# A minibinder against a Ferroplasma DsrE family protein

## The starting design

The starting design was a 72-residue helical minibinder, and its target was a DsrE family protein from Ferroplasma sp. All structures and binding outcomes described here were computed, not measured.

Target sequence: MGSEDYLITLISGNDSTRVDEATIVATGLAEKMGATSVTLLFIGSSIETLNKYDPRSLIISTKIEELKKAKIKIMACPVAMEYYHITESDLLYYDCDKIPGGKVIADANKAGHTILTF

Starting binder sequence: SRSRVKRILKAALARLRDLQKSGNVVNEEIEEAKKEIEEILEQVADSDDDDEEEDLLDFLRDLFQRVRRRAA

Here is the predicted structure of the unmutated complex.
């Protein structure tokens, strides 16, 4: 029985297949491998995939219901949002937690979570 | 991959409709953008080329930039 906590970080937003692969891995961990928790964190340019005015967000938007059903937590880095000039009203998924990516990563490391990067 | 391109195009149409309802958008550009996407959907040949998807996303980026009403 898997009882692990995972933090999946997405860094680059210019490769749509990486976004798709990250969501597939996240869903598989949550639904099939018995993970206790799975968090999908958007940092760097991947934050553009959450911008409703950026077509890269179309990839993640087809997955939103699936991610919610799998109880995958979505986090957006506000530092990345500021750098790419993305306001909260621009976000496709308003419910996501907005916590600095470095803090999310540091906290996950201290907790012994498995950290994967895409 | 060809079904992925059609899914992206259909999702783009749905997004444009949502943005038209509640976004900060230029209505004339929205209507033109929807027309351009519908024409592409009629002409999309099946393809397994990942470069076609990236070209599509680049095209859509230019299109979405036209649609968004910029703040002063």
């Amino acid at each position: 029985m898997g009882s692990e906590d995972y933090l999946i970080t997405l860094i680059s937003g210019n490769d749509s297949t990486r976004v798709d692969e990250a969501t597939i891995v996240a869903t598989g961990l949550a639904e099939k491998m018995g993970a206790t928790s799975v968090t999908l964190l958007f940092i760097g340019s991947s934050i553009e995939t959450l911008n409703k005015y950026d077509p890269r967000s179309l990839i993640i938007s087809t997955k939103i219901e699936e991610l919610k059903k799998a109880k995958i937590k979505i986090m957006a880095c506000p530092v990345a949002m500021e750098y790419y000039h993305i306001t909260e009203s621009d976000l496709l998924y308003y419910d996501c937690d907005k916590i600095p990516g470095g803090k999310v990563i540091a906290d996950a490391n201290k907790a012994g979570h498995t950290i994967l990067t895409f | 991959s060809r079904s992925r391109v059609k899914r992206i195009l259909k999702a783009a149409l749905a997004r444009l409709r949502d943005l038209q309802k509640s976004g900060n958008v230029v209505n004339e550009e929205i209507e033109e953008a929807k027309k351009e996407i519908e024409e592409i959907l009629e002409q999309v040949a099946d393809s397994d080329d990942d470069d076609e998807e990236e070209d599509l996303l680049d095209f859509l980026r230019d299109l979405f930039q036209r649609v968004r009403r910029r703040a002063a």

The binder's helices 1 and 3 sat against a target loop and the helix following it. On helix 1, R4 formed a salt bridge with target D20, and L19 lay against target K52 and Y53. Binder R15 rested on target K52 and L58 and hydrogen-bonded to S57, S61 and the K52 backbone. The backbone of binder N24, in a loop, hydrogen-bonded to target Y53.

On helix 3, L57, L60, R61 and F64 surrounded target P55, with F64 also reaching Y53 and R61 close to the like charge of target R56. Just past that helix, binder R68 lay against target Y53 and formed a salt bridge with D90.

Each step added mutations to the running best and was compared with it. Mutations always refer to the binder.

## The arginines and their neighbors

Step 1 combined R4E, R15G and R61Y and ranked far lower than the starting design. No reliable binding pose emerged. Glutamate would bring a negative charge up to target D20, while glycine would remove the side chain that reached S57 and S61 and could loosen helix 1. Either might explain the drop, and the tyrosine beside target P55 could also have contributed.

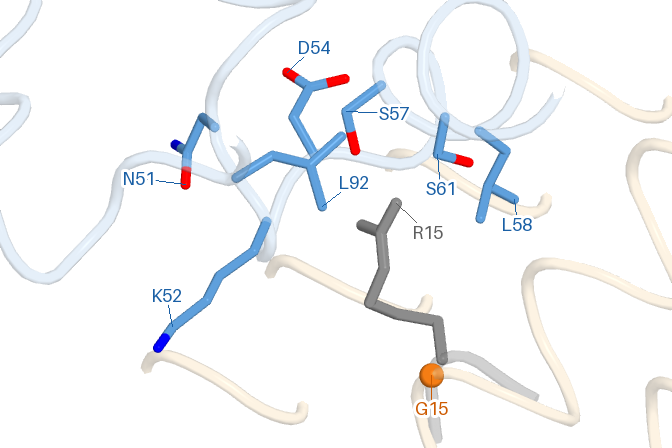
R15G near target K52, S57, L58 and S61, overlaid on the earlier pose, with the old side chain gray, the new one orange and target residues blue. Here and below, any dashes link polar atoms that lie close in one sampled model; the description keeps to bonds found in a majority of the models.

R61A and R68W, in step 2, also ranked much lower. The complex could not be modelled with confidence. Alanine offers target P55 little surface, and tryptophan cannot replace the salt bridge from R68 to target D90.

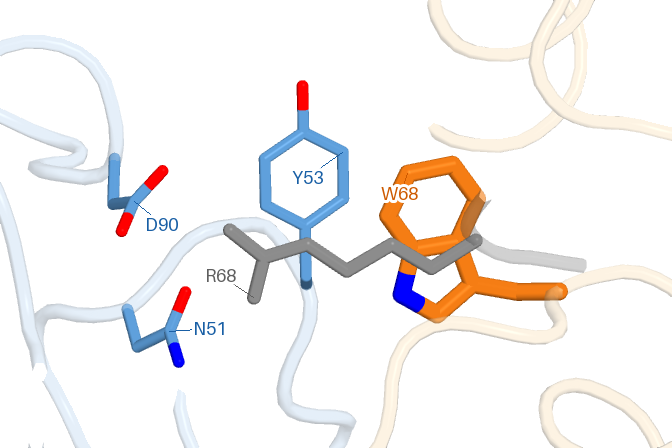
R68W with target N51, Y53 and D90.

Step 3 paired L19F with R61E and ranked about level, so neither was kept. F19 covered target K52 and Y53 as leucine had. E61 stayed against target P55 and turned the likely repulsion with R56 into a salt bridge. Binder F64 gained contact with target D54, but N24 lost its backbone hydrogen bond to Y53, so gains and losses may have cancelled.

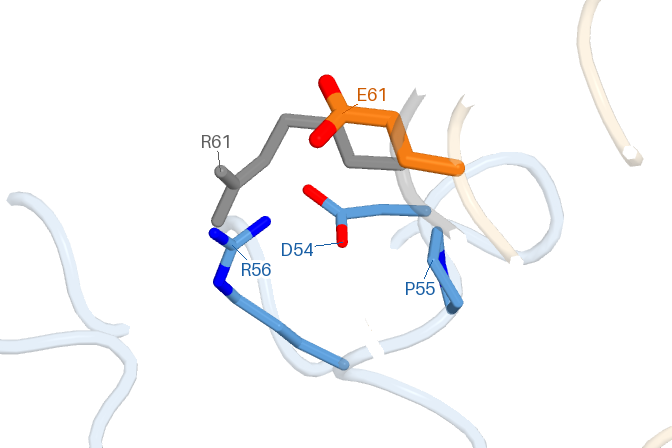
R61E with target D54, P55 and R56.

With I8T and D58Y, step 4 left the ranking essentially unchanged, and the starting design stayed. Binder I8 had only grazed target L58 and I59, and threonine still grazed L58. Binder D58 had been marginally near target R56, while tyrosine made no lasting contact. Neither position seemed to carry much of this interface. Elsewhere, binder R61 gained a salt bridge to target E48, and F64 reached D54.

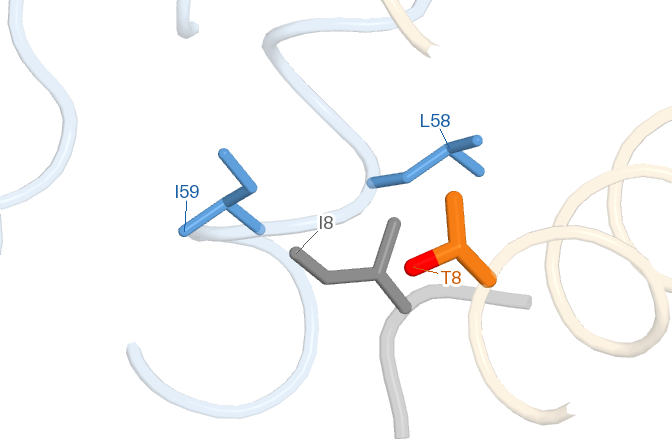
I8T with target L58 and I59.

Step 5 introduced R4K and L60N, and the design ranked far lower. Its placement on the target became uncertain. Lysine keeps the charge that paired with target D20, though with less reach than arginine. Asparagine puts a polar amide where leucine had met the nonpolar ring of target P55, which looked the harsher change, but the two were not separated.

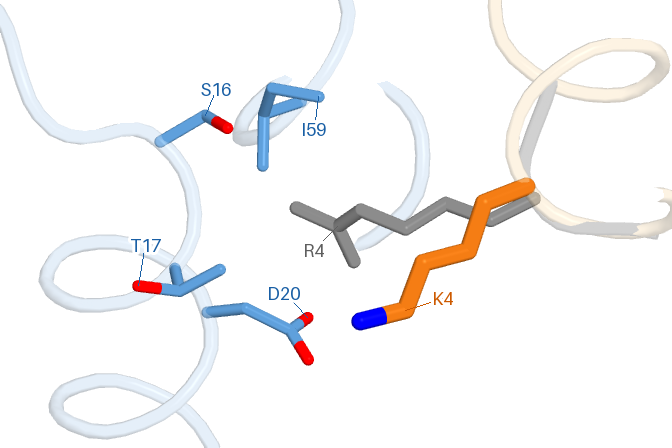
R4K, overlaid on the earlier pose, with target S16, T17, D20 and I59.

## Around target Y53 and P55

In step 6, N24D and L57M ranked higher and became the running best. Binder D24 kept the backbone hydrogen bond to target Y53, M57 lay on P55 as leucine had, and F64 gained contact with D54. Flexible methionine may have fitted the proline more comfortably, but such similar contacts did not clearly explain the gain.

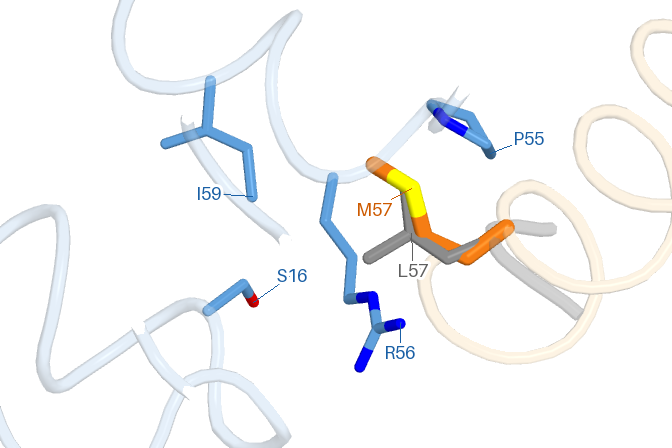
L57M with target S16, P55, R56 and I59.

Step 7 made I8K and the reversal D24N, which ranked lower and were dropped. K8, at the start of helix 1, only brushed target L58. N24 skimmed target K52 and Y53 without the backbone hydrogen bond. Binder M57 gained target R56, while F64 lost D54. Asparagine had made that hydrogen bond in the starting design, so its loss could not simply be blamed on the reversal.

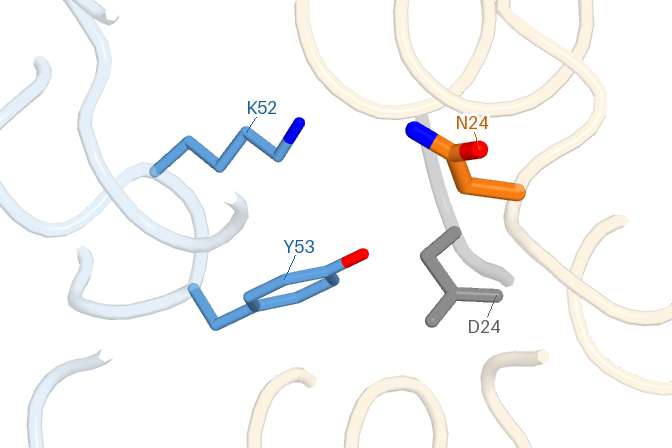
D24N with target K52 and Y53, the old binder overlaid on the new pose.

L13I, D51P and R61M together ranked higher in step 8, and all were carried forward. Binder positions 13 and 51, in helix 1 and a loop, made no lasting target contact before or after. M61 spread across target D54, P55 and R56, while F64 gave up D54. Methionine plausibly helped by keeping a long side chain on the proline without a positive charge beside R56. Removing that charge had not sufficed in step 3, however, and the other mutations may have acted through the binder's fold.

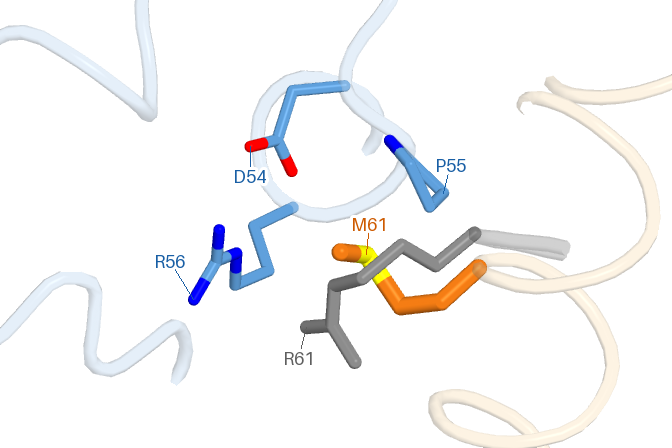
R61M with target D54, P55 and R56.

## Helix 1 and the edges of the site

Step 9, R7D with R15Y, ranked far below the running best. No dependable pose was found. Binder R7 had only skirted target T62, whereas R15 had bonded to S57, S61 and the K52 backbone. A rigid tyrosine with one hydroxyl could hardly copy that network, making it the likelier cause.

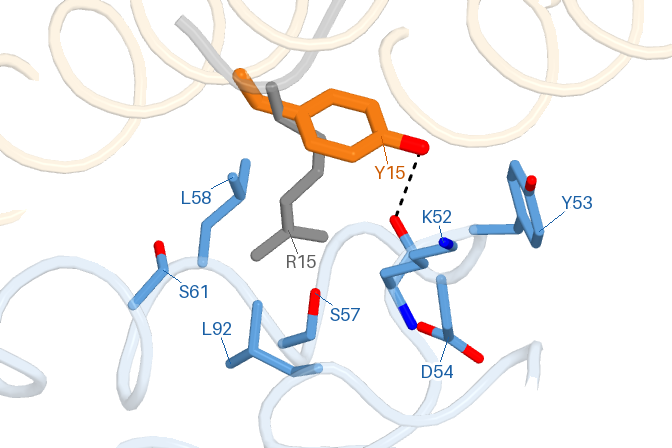
R15Y with target K52, S57, L58 and S61.

Step 10 brought A11L and L56V, which ranked higher and gave a new running best. Binder A11 had touched target L58, while the longer leucine reached S61 and T62. Nearby, binder I8 settled onto target L58 and R7 hydrogen-bonded to the T62 backbone, although R4 came near the like charge of K63. Position 56, on helix 3, stayed clear of the target. Leucine probably filled space between the helices of the two proteins, though V56 may have helped indirectly.

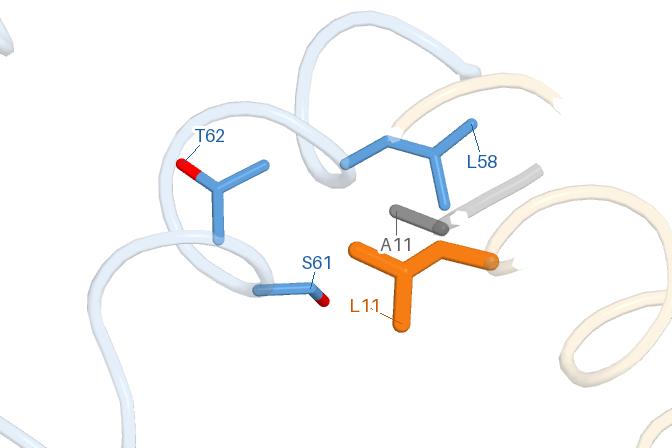
A11L with target L58, S61 and T62.

The ranking fell far lower with I8A and R68N in step 11. The variant had no trustworthy pose. Alanine would give up much of the contact I8 now made with target L58. Asparagine, short and neutral, could not form the salt bridge to target D90 and would cover less of Y53.

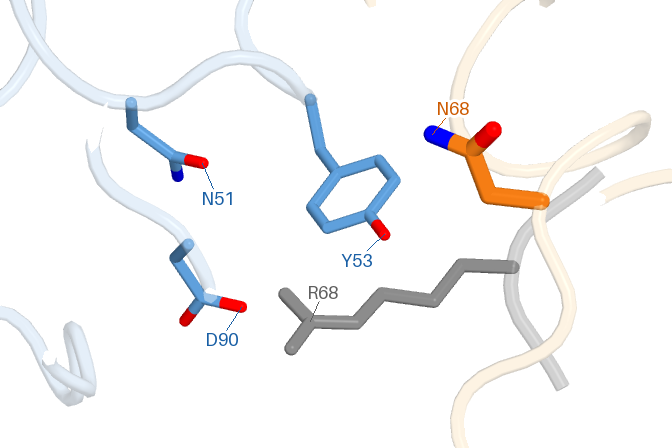
R68N with target N51, Y53 and D90.

G23A and E53F ranked lower in step 12 and were not kept. In the binder's loop, G23 had grazed target Y53, and alanine made no lasting contact. On helix 3, E53 had hydrogen-bonded to target S16, which a phenylalanine side chain cannot do, and F53 left the interface. Binder S22 gained a hydrogen bond to target Y53, but R7 lost its bond to T62 and R4 moved off I59 and K63, suggesting a looser seat for helix 1.

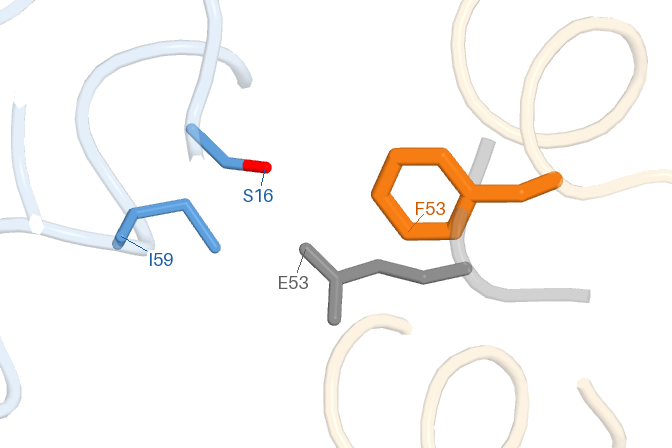
E53F with target S16 and I59.

Step 13 tried I8M and L11V and also ranked lower. M8 only brushed target L58, where isoleucine had sat firmly. The shorter V11 touched target L58 and T62 but no longer S61. Binder R15 gained a hydrogen bond to the S57 backbone, while R4 and R7 lost the same contacts as in step 12. Both replacements were hydrophobic, so shape appeared to matter here.

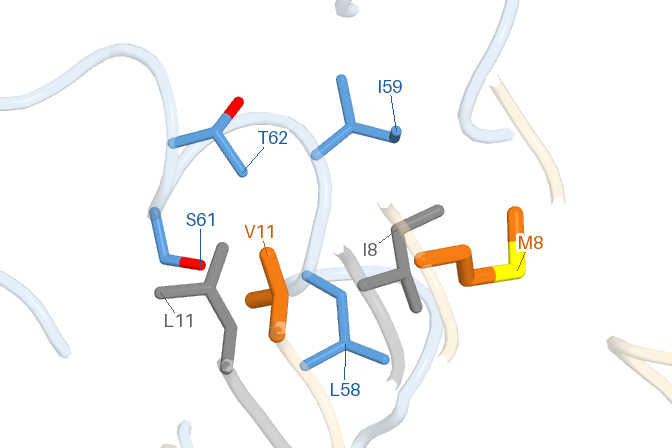
L11V and I8M with target L58, I59, S61 and T62.

## The end of helix 3 and its partners on helix 1

In step 14, L60Y, F64Y and R68L ranked much lower. The binder could not be placed reliably. The tyrosines would add bulk and hydroxyl groups to the nonpolar cluster around target P55 and Y53, and leucine would forfeit the charge pairing with D90.

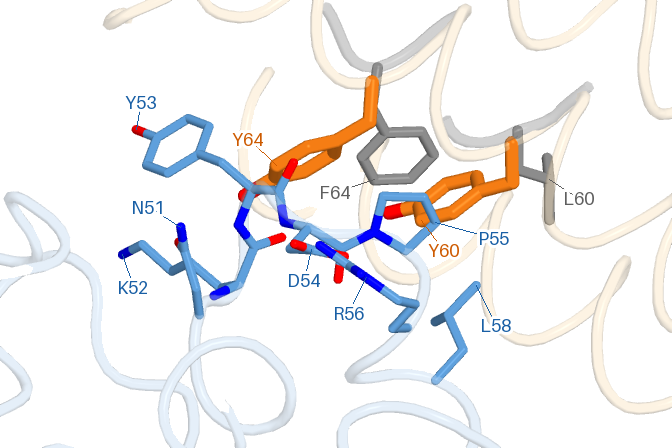
F64Y and L60Y, overlaid on the earlier pose, with target Y53, D54, P55 and L58.

Step 15 combined L11P with R68L and ranked far lower too. The pose shifted. P11 kept target T62 but lost S61, and L68 stayed on Y53 without the salt bridge to D90. Binder R7 lost its hydrogen bond to T62, and R4 left I59 and K63. Proline may have distorted helix 1, adding to the likely cost of the missing salt bridge.

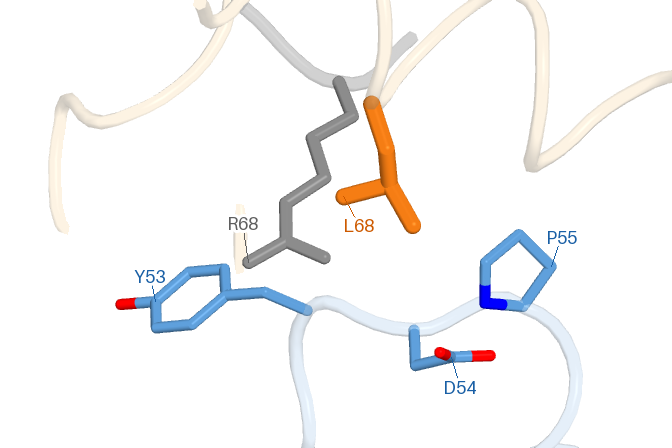
R68L with target Y53, D54 and P55, the old binder overlaid on the new pose.

For I8E and F64I, in step 16, the result was a far lower ranking. No convincing pose was obtained. Glutamate would set a charge against hydrophobic target L58, and isoleucine lacks the broad ring with which F64 had spanned Y53 and P55.

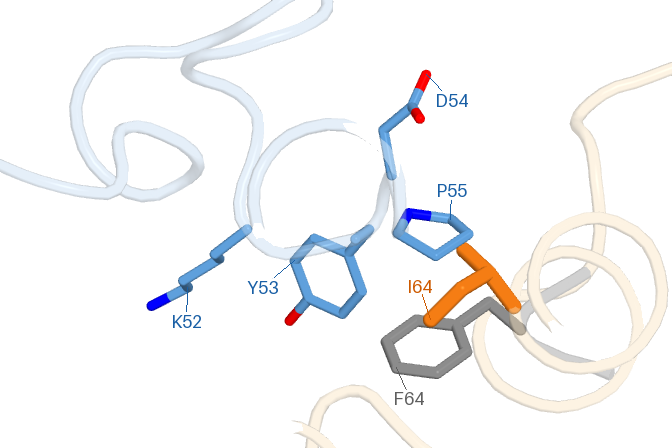
F64I, overlaid on the earlier pose, with target K52, Y53, D54 and P55.

## The final design

The best design was the one from step 10, carrying A11L, L13I, N24D, D51P, L56V, L57M and R61M. It ranked far higher than the start, and its interface was predicted with confidence.

Final binder sequence: SRSRVKRILKLAIARLRDLQKSGDVVNEEIEEAKKEIEEILEQVADSDDDPEEEDVMDFLMDLFQRVRRRAA

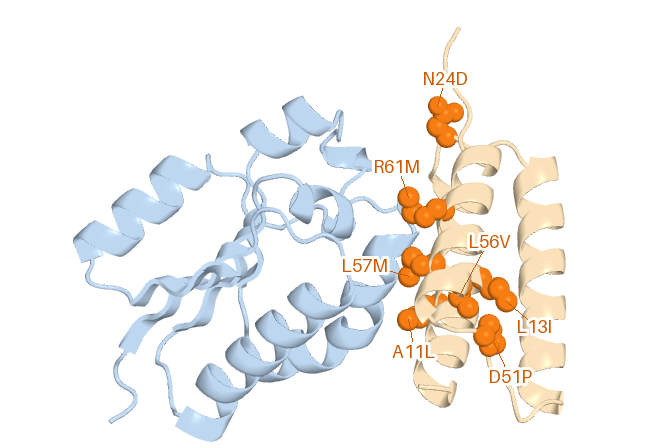
The final complex, with the target pale blue, the binder pale orange and side chains that differ from the start as orange spheres.

## What the target wants from a binder

The predictions favored a nonpolar cluster around target P55, made of binder M57, L60, M61 and F64, with the phenylalanine also covering Y53. Along the adjoining target helix, they favored isoleucine at binder position 8 against L58 and leucine at 11 against S61 and T62. At position 19, leucine or phenylalanine could cover target K52 and Y53.

Polar contacts framed these patches. Binder R15 bonded to target K52, S57 and S61, R68 paired with D90, and R4 paired with D20. Every variant that replaced one of these arginines ranked far lower. The favored design also kept hydrogen bonds from binder R7 to target T62, E53 to S16, and the D24 backbone to Y53.

Besides losing those arginines, the changes to avoid appeared to be polar or bulkier residues at binder position 60, loss of phenylalanine at 64, charges at 8, and valine or proline at 11. Because mutations always came in groups, these single-position preferences remained inferences.